Designing an antibody Fv against a Veillonella DUF3343 domain-containing protein

Target sequence: YYKSVRYYGFYCRRKFSEIIMDIVILFTSYYFADKTDKILTKEGLDFKLIPVPTEISDACGLAIRIKPELLTSVQQIMEENRISSSHIYYYEKGKKPILYK

Starting binder, with heavy (HC) and light (LC) chains each numbered sequentially: VH: EVQLLESGGGLVQPGGSLRLSCAASGLTISGIRMTWVRQAPGKGLEWVSGIGYTDSMTYYADSVKGRFTISRDNSKNTLYLQMNSLRAEDTAVYYCAKEIRPSSSALYWGQGTLVTVSS VL: DIQMTQSPSSLSASVGDRVTITCRSSQGDENYFAWYQQKPEKAPQSLIYAASNLESGVPSRFSGSGSGTDFTLTISNLQPEDFATYYCQQFDKGYYTFGGGTKVEIK

Computed backbone of the complex, before any changes:
Amino acid sequence: YYKSVRYYGFYCRRKFSEIIMDIVILFTSYYFADKTDKILTKEGLDFKLIPVPTEISDACGLAIRIKPELLTSVQQIMEENRISSSHIYYYEKGKKPILYK
Amino acid sequence: EVQLLESGGGLVQPGGSLRLSCAASGLTISGIRMTWVRQAPGKGLEWVSGIGYTDSMTYYADSVKGRFTISRDNSKNTLYLQMNSLRAEDTAVYYCAKEIRPSSSALYWGQGTLVTVSS
Amino acid sequence: DIQMTQSPSSLSASVGDRVTITCRSSQGDENYFAWYQQKPEKAPQSLIYAASNLESGVPSRFSGSGSGTDFTLTISNLQPEDFATYYCQQFDKGYYTFGGGTKVEIK
């Protein structure tokens, strides 16, 4: 008996092939979004600064989009720099976002 | 206590190969930025190669590009530097180093391992 | 590519002196700028991070300053144990650049 999902390293392959979602991080202010953009650029990370997707919120704002593997490192960078985020989502265009935190 | 212990240095002929290891204890090295820096006898510090927050984020100085490969084995908590096509100018003490904290670039250094490339 | 020019390459000073070491960086960023001390036959040790923040345990006679292209390490009240070589370092997008080093000799 192998759980096809509960064990992300070996059988999450089936779940990954069904759902491929990025991470979108929202900020409490434009200032924090801009600061994060500058820091992650200097770090050489692969990310995008985007308008908050309409699937997530109707409010105007900026967010960053990253691959899931970078989330822990980006959160550590943000903590070190005292950057406040509001919400973090699993995101795929055209689909209902899933709240991570 | 955090420790970085380099090994694998030694005497090697030009054109030869060596693999350096940096065994870490007191921390988990997955997901942190690490680097190799070398110092030729009586000379300054020269950055060689780095690995970023993911194992595919790899960086090389122009002087070693195509000859050296940095990698990380997270199950052994060990950083590697595979050095091929070695030259006399690669003779140096090789230091393993890790970021002390995210986003500041300051490094914590191991003790170094000597590589001598000589006929 | 970041170009780093560290000066002087060496200096001699007496115990109690104030000494100043400079680095000029072609694309400096104080948040990613560090200073190291290296004693003979030892690994370098971090002294200052983010241009001006002292690492834990570093004596307050060490100070760093600078932004943009010009960075300075100052040692006030020089002590015998400060005999060492000092290096500046810049980081950008995965790449590290070191200054050429400054050997400080005690008279």

All structures and outcomes here come from computation, not from experiment.

1. Problem: HC Arg101 rests against target Glu80, and HC Pro102 against target Gln76 and Ile77. Would HC R101F+P102L tighten or loosen the grip? Solution: Loosen it greatly, the prediction says. No reliable binding pose emerges, so contacts cannot explain the loss, and neither mutation can be blamed alone.

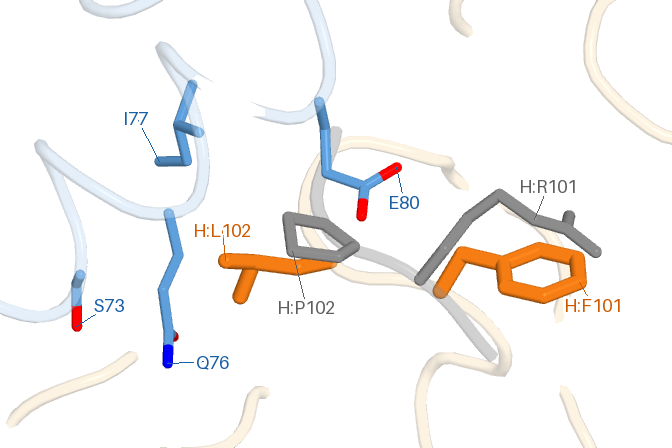
HC R101F+P102L beside target Ser73, Gln76, Ile77 and Glu80, with old side chains gray, new ones orange and target residues blue. Throughout, dashed lines are the polar contacts of just the one model drawn; a bond that most other predictions lack is treated as absent in the text.

2. Problem: HC Asp55, in CDR-H2, has no stable contact with the target. Does HC D55S weaken or strengthen binding? Solution: It sharply weakens predicted binding and leaves the pose uncertain. The contacts offer no explanation, though the aspartate may help shape its loop.

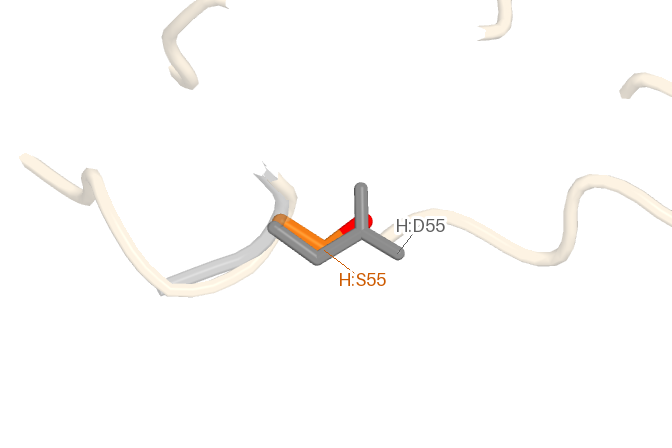
HC D55S overlaid on the earlier pose, with no target residue near enough to draw.

3. Problem: HC Pro102 touches target Gln76 and Ile77, while LC Asn31 makes no lasting contact. Can I order HC P102V + LC N31D without worrying about losing binding? Solution: Yes, binding is predicted to improve, making this the best design so far. HC Val102 touches the same helical residues, LC Asp31 still has no partner, and LC Asp92 stops packing against target Lys42. Valine may relax the loop, or the added negative charge may suit that lysine, but the contacts show no clear cause.

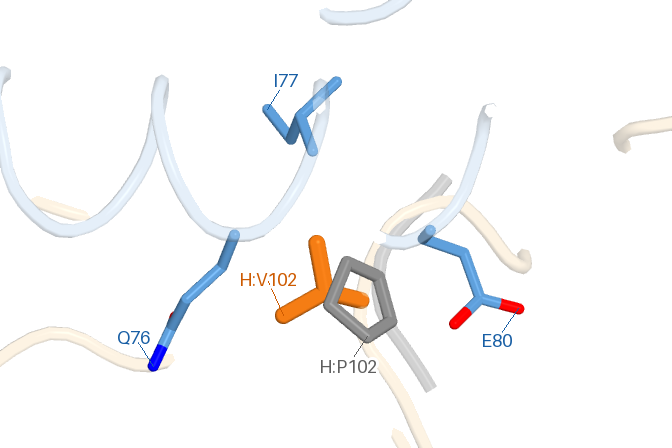
HC P102V beside target Gln76, Ile77 and Glu80.

4. Problem: HC Tyr53 lies against target Leu45, Ser73 and Ile77, and LC Tyr32 against target Lys42 and Glu43. Both hydrogen-bond to that glutamate. Is HC Y53F + LC Y32D bad news for binding? Solution: Yes, predicted binding suffers badly, with no trustworthy pose. Both hydroxyls disappear, and an acid replaces a ring beside target Glu43, which could repel it.

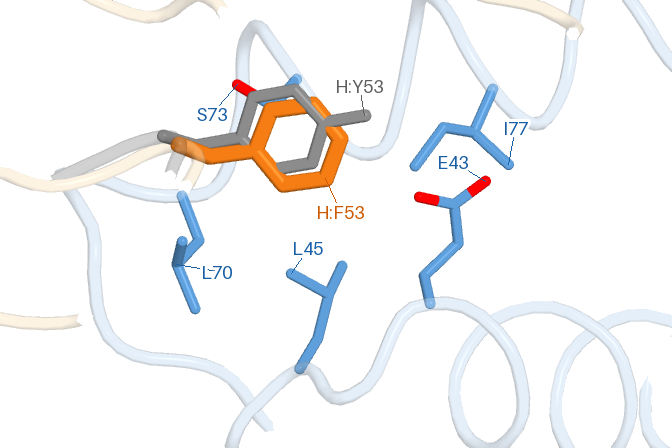
HC Y53F overlaid on the earlier pose, among target Glu43, Leu45, Leu70, Ser73 and Ile77.

5. Problem: HC Tyr53 spans target Glu43, Leu45, Ser73 and Ile77. Would HC Y53S tighten or loosen the grip? Solution: Loosen it, in the model, and the binder sits differently. HC Ser53 hydrogen-bonds to target Glu43 and touches Ile77, but no longer reaches Leu45 or Ser73. This suggests that hydrogen bonding cannot replace the ring's broad packing.

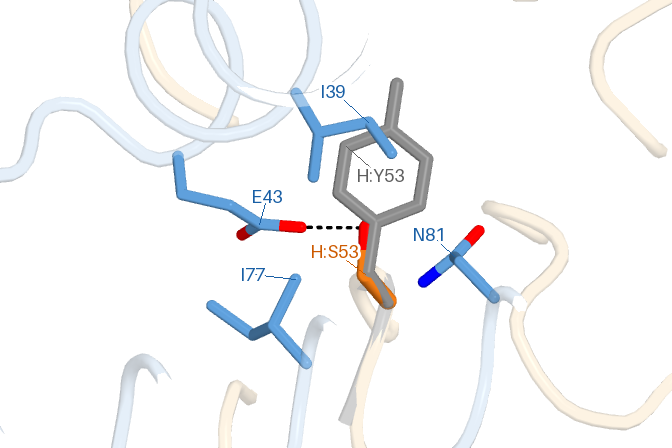
HC Y53S near target Ile39, Glu43, Ile77 and Asn81, with the old binder overlaid on the new pose.

6. Problem: LC Lys93 touches target Thr41 and Gly44 and shares a backbone hydrogen bond with target Lys42. Does LC K93V weaken or strengthen binding? Solution: It weakens predicted binding. Valine keeps the backbone bond and packs against target Lys42, as LC Asp92 now does, while HC Val102 reaches target Glu80. These gains apparently do not make up for the longer side chain's reach to target Thr41 and Gly44.

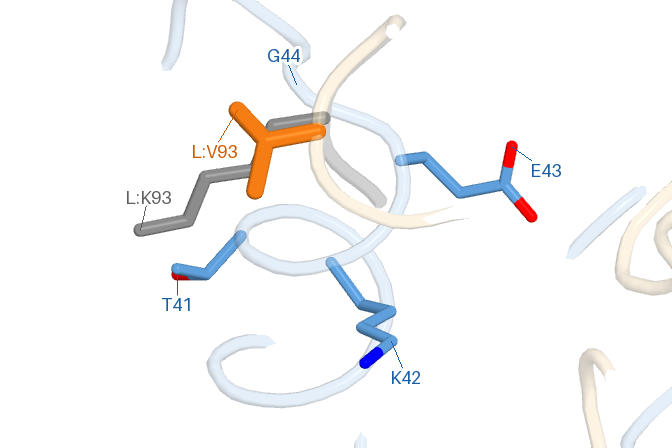
LC K93V beside target Thr41, Lys42, Glu43 and Gly44.

7. Problem: HC Ser103 hydrogen-bonds to target Asn81, and LC Asp29 forms a salt bridge with target Lys42. Can I order HC S103Y + LC D29N without losing binding? Solution: No, binding is expected to drop steeply, and the binder cannot be placed reliably. Tyrosine may crowd a small polar site, and neutral asparagine cannot keep the salt bridge. Either could be responsible.

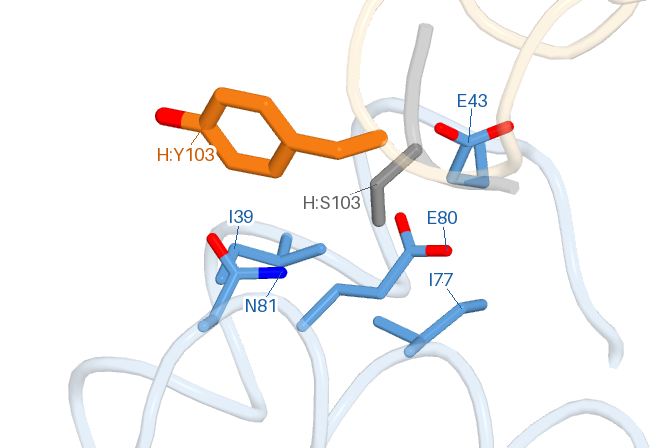
HC S103Y near target Ile39, Glu43, Ile77, Glu80 and Asn81.

8. Problem: HC Tyr59 only grazes target Gly44, and HC Val102 contacts target Gln76 and Ile77. Is HC Y59S+V102A bad news for binding? Solution: Yes, modelled binding suffers. Alanine keeps both partners, but serine has none. HC Tyr53 loses its hydrogen bond to target Glu43, and LC Lys93 leaves target Gly44. New links from HC Gly31 to target Ser73 and from HC Arg101 to target Glu80 do not compensate, perhaps because the smaller side chains fill the interface less well.

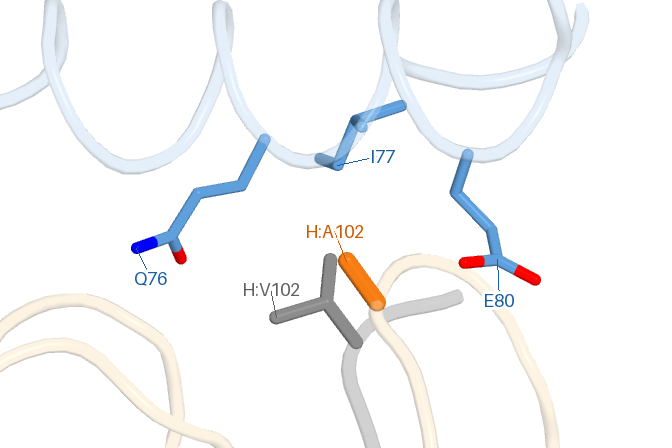
HC V102A beside target Gln76, Ile77 and Glu80.

9. Problem: HC Tyr53 hydrogen-bonds to target Glu43 alongside its ring contacts, and HC Tyr59 brushes target Gly44. Would HC Y53F+Y59F tighten or loosen the grip? Solution: Loosen it severely, by prediction, with no dependable pose. Only the hydroxyls are removed, so one or both may matter for polar contacts or for the shape of CDR-H2.

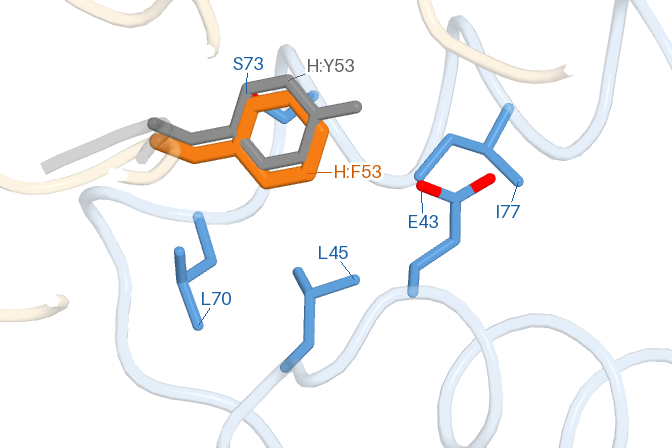
HC Y53F among target Glu43, Leu45, Leu70, Ser73 and Ile77.

10. Problem: HC Thr54 touches target Glu69 and Leu70, while LC Tyr32 engages target Lys42 and Glu43. Does HC T54R + LC Y32R weaken or strengthen binding? Solution: It greatly weakens computed binding, and the pose is unresolved. Nearby glutamates do not guarantee a home for arginine: the long side chains may fit poorly, and LC Arg32 could repel target Lys42.

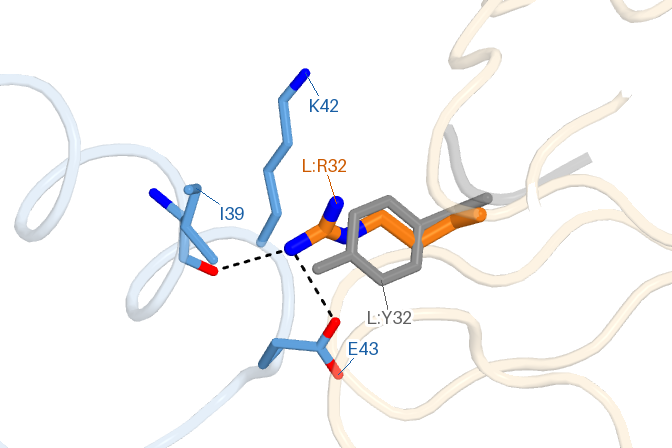
LC Y32R beside target Ile39, Lys42 and Glu43.

11. Problem: In the best design so far, HC Arg101 has no consistent target contact. Can I order HC R101F alone without losing binding? Solution: Yes, predicted binding improves, and the mutation is kept. The ring settles against target Glu80, probably offering a firmer surface than flexible arginine. HC Tyr53 and LC Phe91 gain packing against target Glu43, although HC Arg33 and HC Tyr53 lose hydrogen bonds to it.

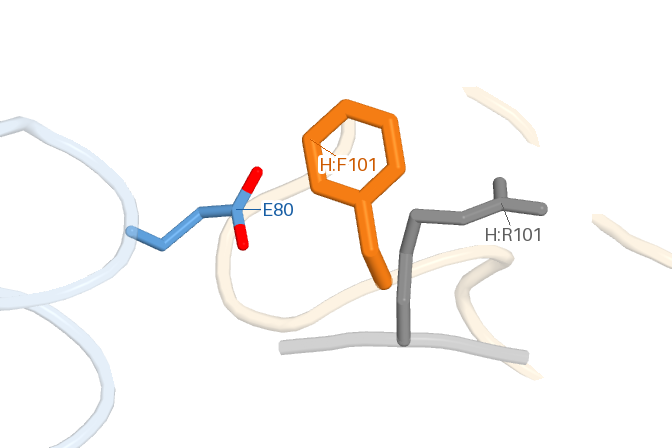
HC R101F beside target Glu80.

12. Problem: HC Glu99 sits near the like-charged target Glu43, and HC Val102 meets target Gln76 and Ile77. Is HC E99P+V102L bad news for binding? Solution: No, good news: predicted binding rises, and both mutations carry forward. Leucine adds packing against target Ser73 and a backbone hydrogen bond to target Glu80. HC Gly31 and HC Ser103 gain backbone bonds to target Ser73 and Glu80 respectively, and HC Tyr53 regains its bond to target Glu43. Proline makes no stable contact but presumably relieves charge repulsion. HC Phe101 and HC Leu102 fare badly together in trial 1, so their value seems to depend on the surrounding sequence.

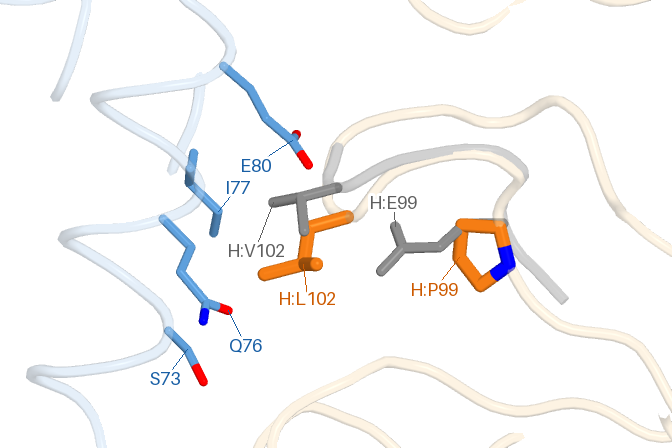
HC E99P+V102L with target Ser73, Gln76, Ile77 and Glu80.

13. Problem: HC Leu102 contacts target Ser73, Gln76, Ile77 and Glu80, and LC Tyr32 holds target Lys42 and Glu43. Would HC L102P + LC Y32R tighten or loosen the grip? Solution: Loosen it drastically, in the model, leaving no convincing pose. Proline lacks leucine's reach and backbone NH, but the starting design tolerates it. Suspicion therefore leans toward LC Y32R, shared with trial 10, though neither trial isolates it.

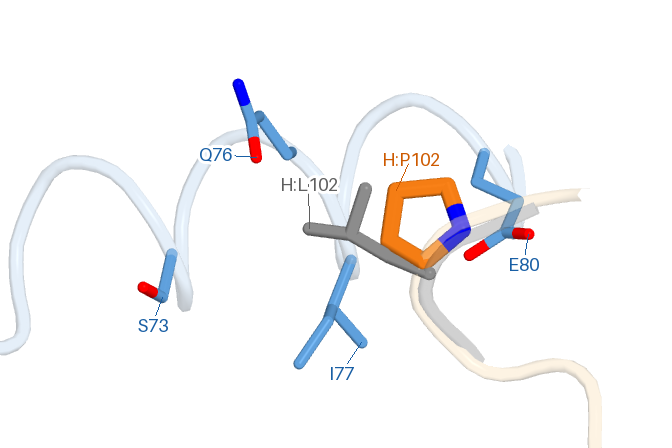
HC L102P beside target Ser73, Gln76, Ile77 and Glu80.

14. Problem: HC Met57 leans on target Leu45. Does HC M57Q weaken or strengthen binding? Solution: It strengthens predicted binding and joins the best design so far. Glutamine trades that packing for a hydrogen bond to the backbone of target Gly44, which LC Lys93 stops touching. An amide probably suits this loop's available backbone better than nonpolar methionine does.

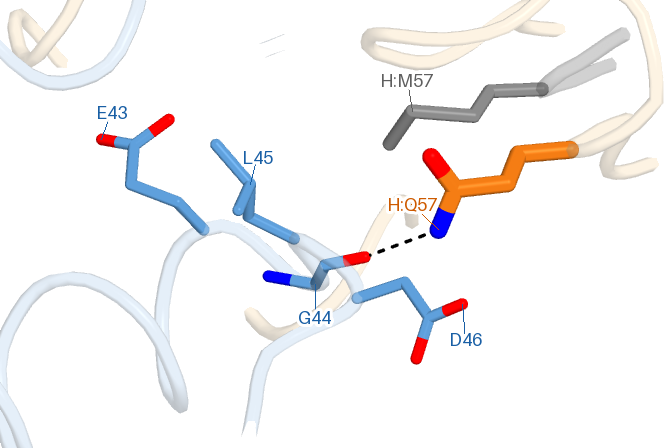
HC M57Q beside target Glu43, Gly44, Leu45 and Asp46.

15. Problem: Target Glu43 takes a salt bridge from HC Arg33 and a hydrogen bond from HC Tyr53. Can I order HC R33K+Y53F without losing binding? Solution: No, binding is predicted to drop. Lysine keeps the salt bridge and phenylalanine keeps the ring contacts, but the hydrogen bond goes. HC Phe101 also slips off target Glu80, and HC Leu102 off target Ser73. These losses seem to outweigh renewed LC packing against target Lys42 and Gly44.

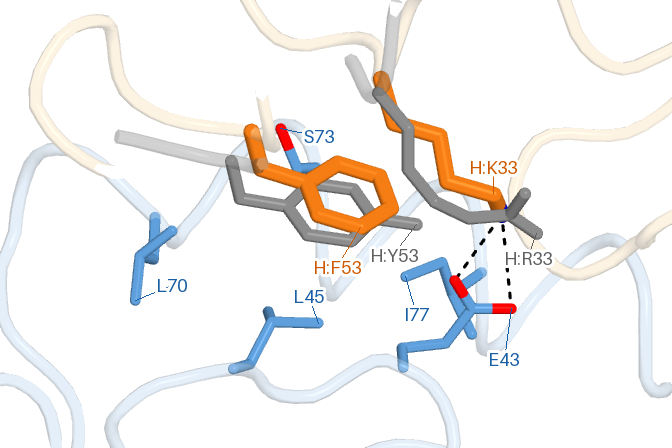
HC R33K+Y53F with target Glu43, Leu45, Leu70, Ser73 and Ile77.

The best design overall comes from trial 14 and carries HC M57Q+E99P+R101F+P102L with LC N31D. It is predicted to bind far better than the start, with a confidently modelled interface.

Final sequence: VH: EVQLLESGGGLVQPGGSLRLSCAASGLTISGIRMTWVRQAPGKGLEWVSGIGYTDSQTYYADSVKGRFTISRDNSKNTLYLQMNSLRAEDTAVYYCAKPIFLSSSALYWGQGTLVTVSS VL: DIQMTQSPSSLSASVGDRVTITCRSSQGDEDYFAWYQQKPEKAPQSLIYAASNLESGVPSRFSGSGSGTDFTLTISNLQPEDFATYYCQQFDKGYYTFGGGTKVEIK

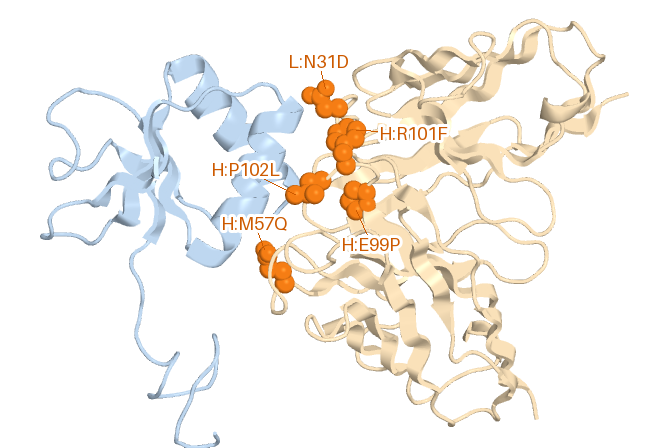
The whole final complex, with the target pale blue, the binder pale orange and side chains that differ from the start as orange spheres.

The predictions favor a binder that holds two neighboring patches. At the first, target Lys42 pairs with the acids LC Asp29 and LC Asp92, while target Glu43 takes a positive charge from HC Arg33 and hydroxyl-bearing rings from HC Tyr53 and LC Tyr32. Long LC Lys93 reaches target Thr41, the amide of HC Gln57 meets the backbone of target Gly44, and HC position 99 appears better without an acid.

At the second, the target's helical stretch from Ser73 to Asn81, the predictions favor broad packing from HC Tyr53, HC Phe101 and HC Leu102, with small, polar HC Ser103 alongside. The leucine's benefit is seen only together with HC Pro99. They disfavor serine at HC position 53 or 55 and valine at LC position 93. Less certainly, because these mutations come in pairs, they also disfavor removing the HC Tyr53 hydroxyl, placing a charge at LC position 32, neutralizing LC Asp29 or enlarging HC Ser103.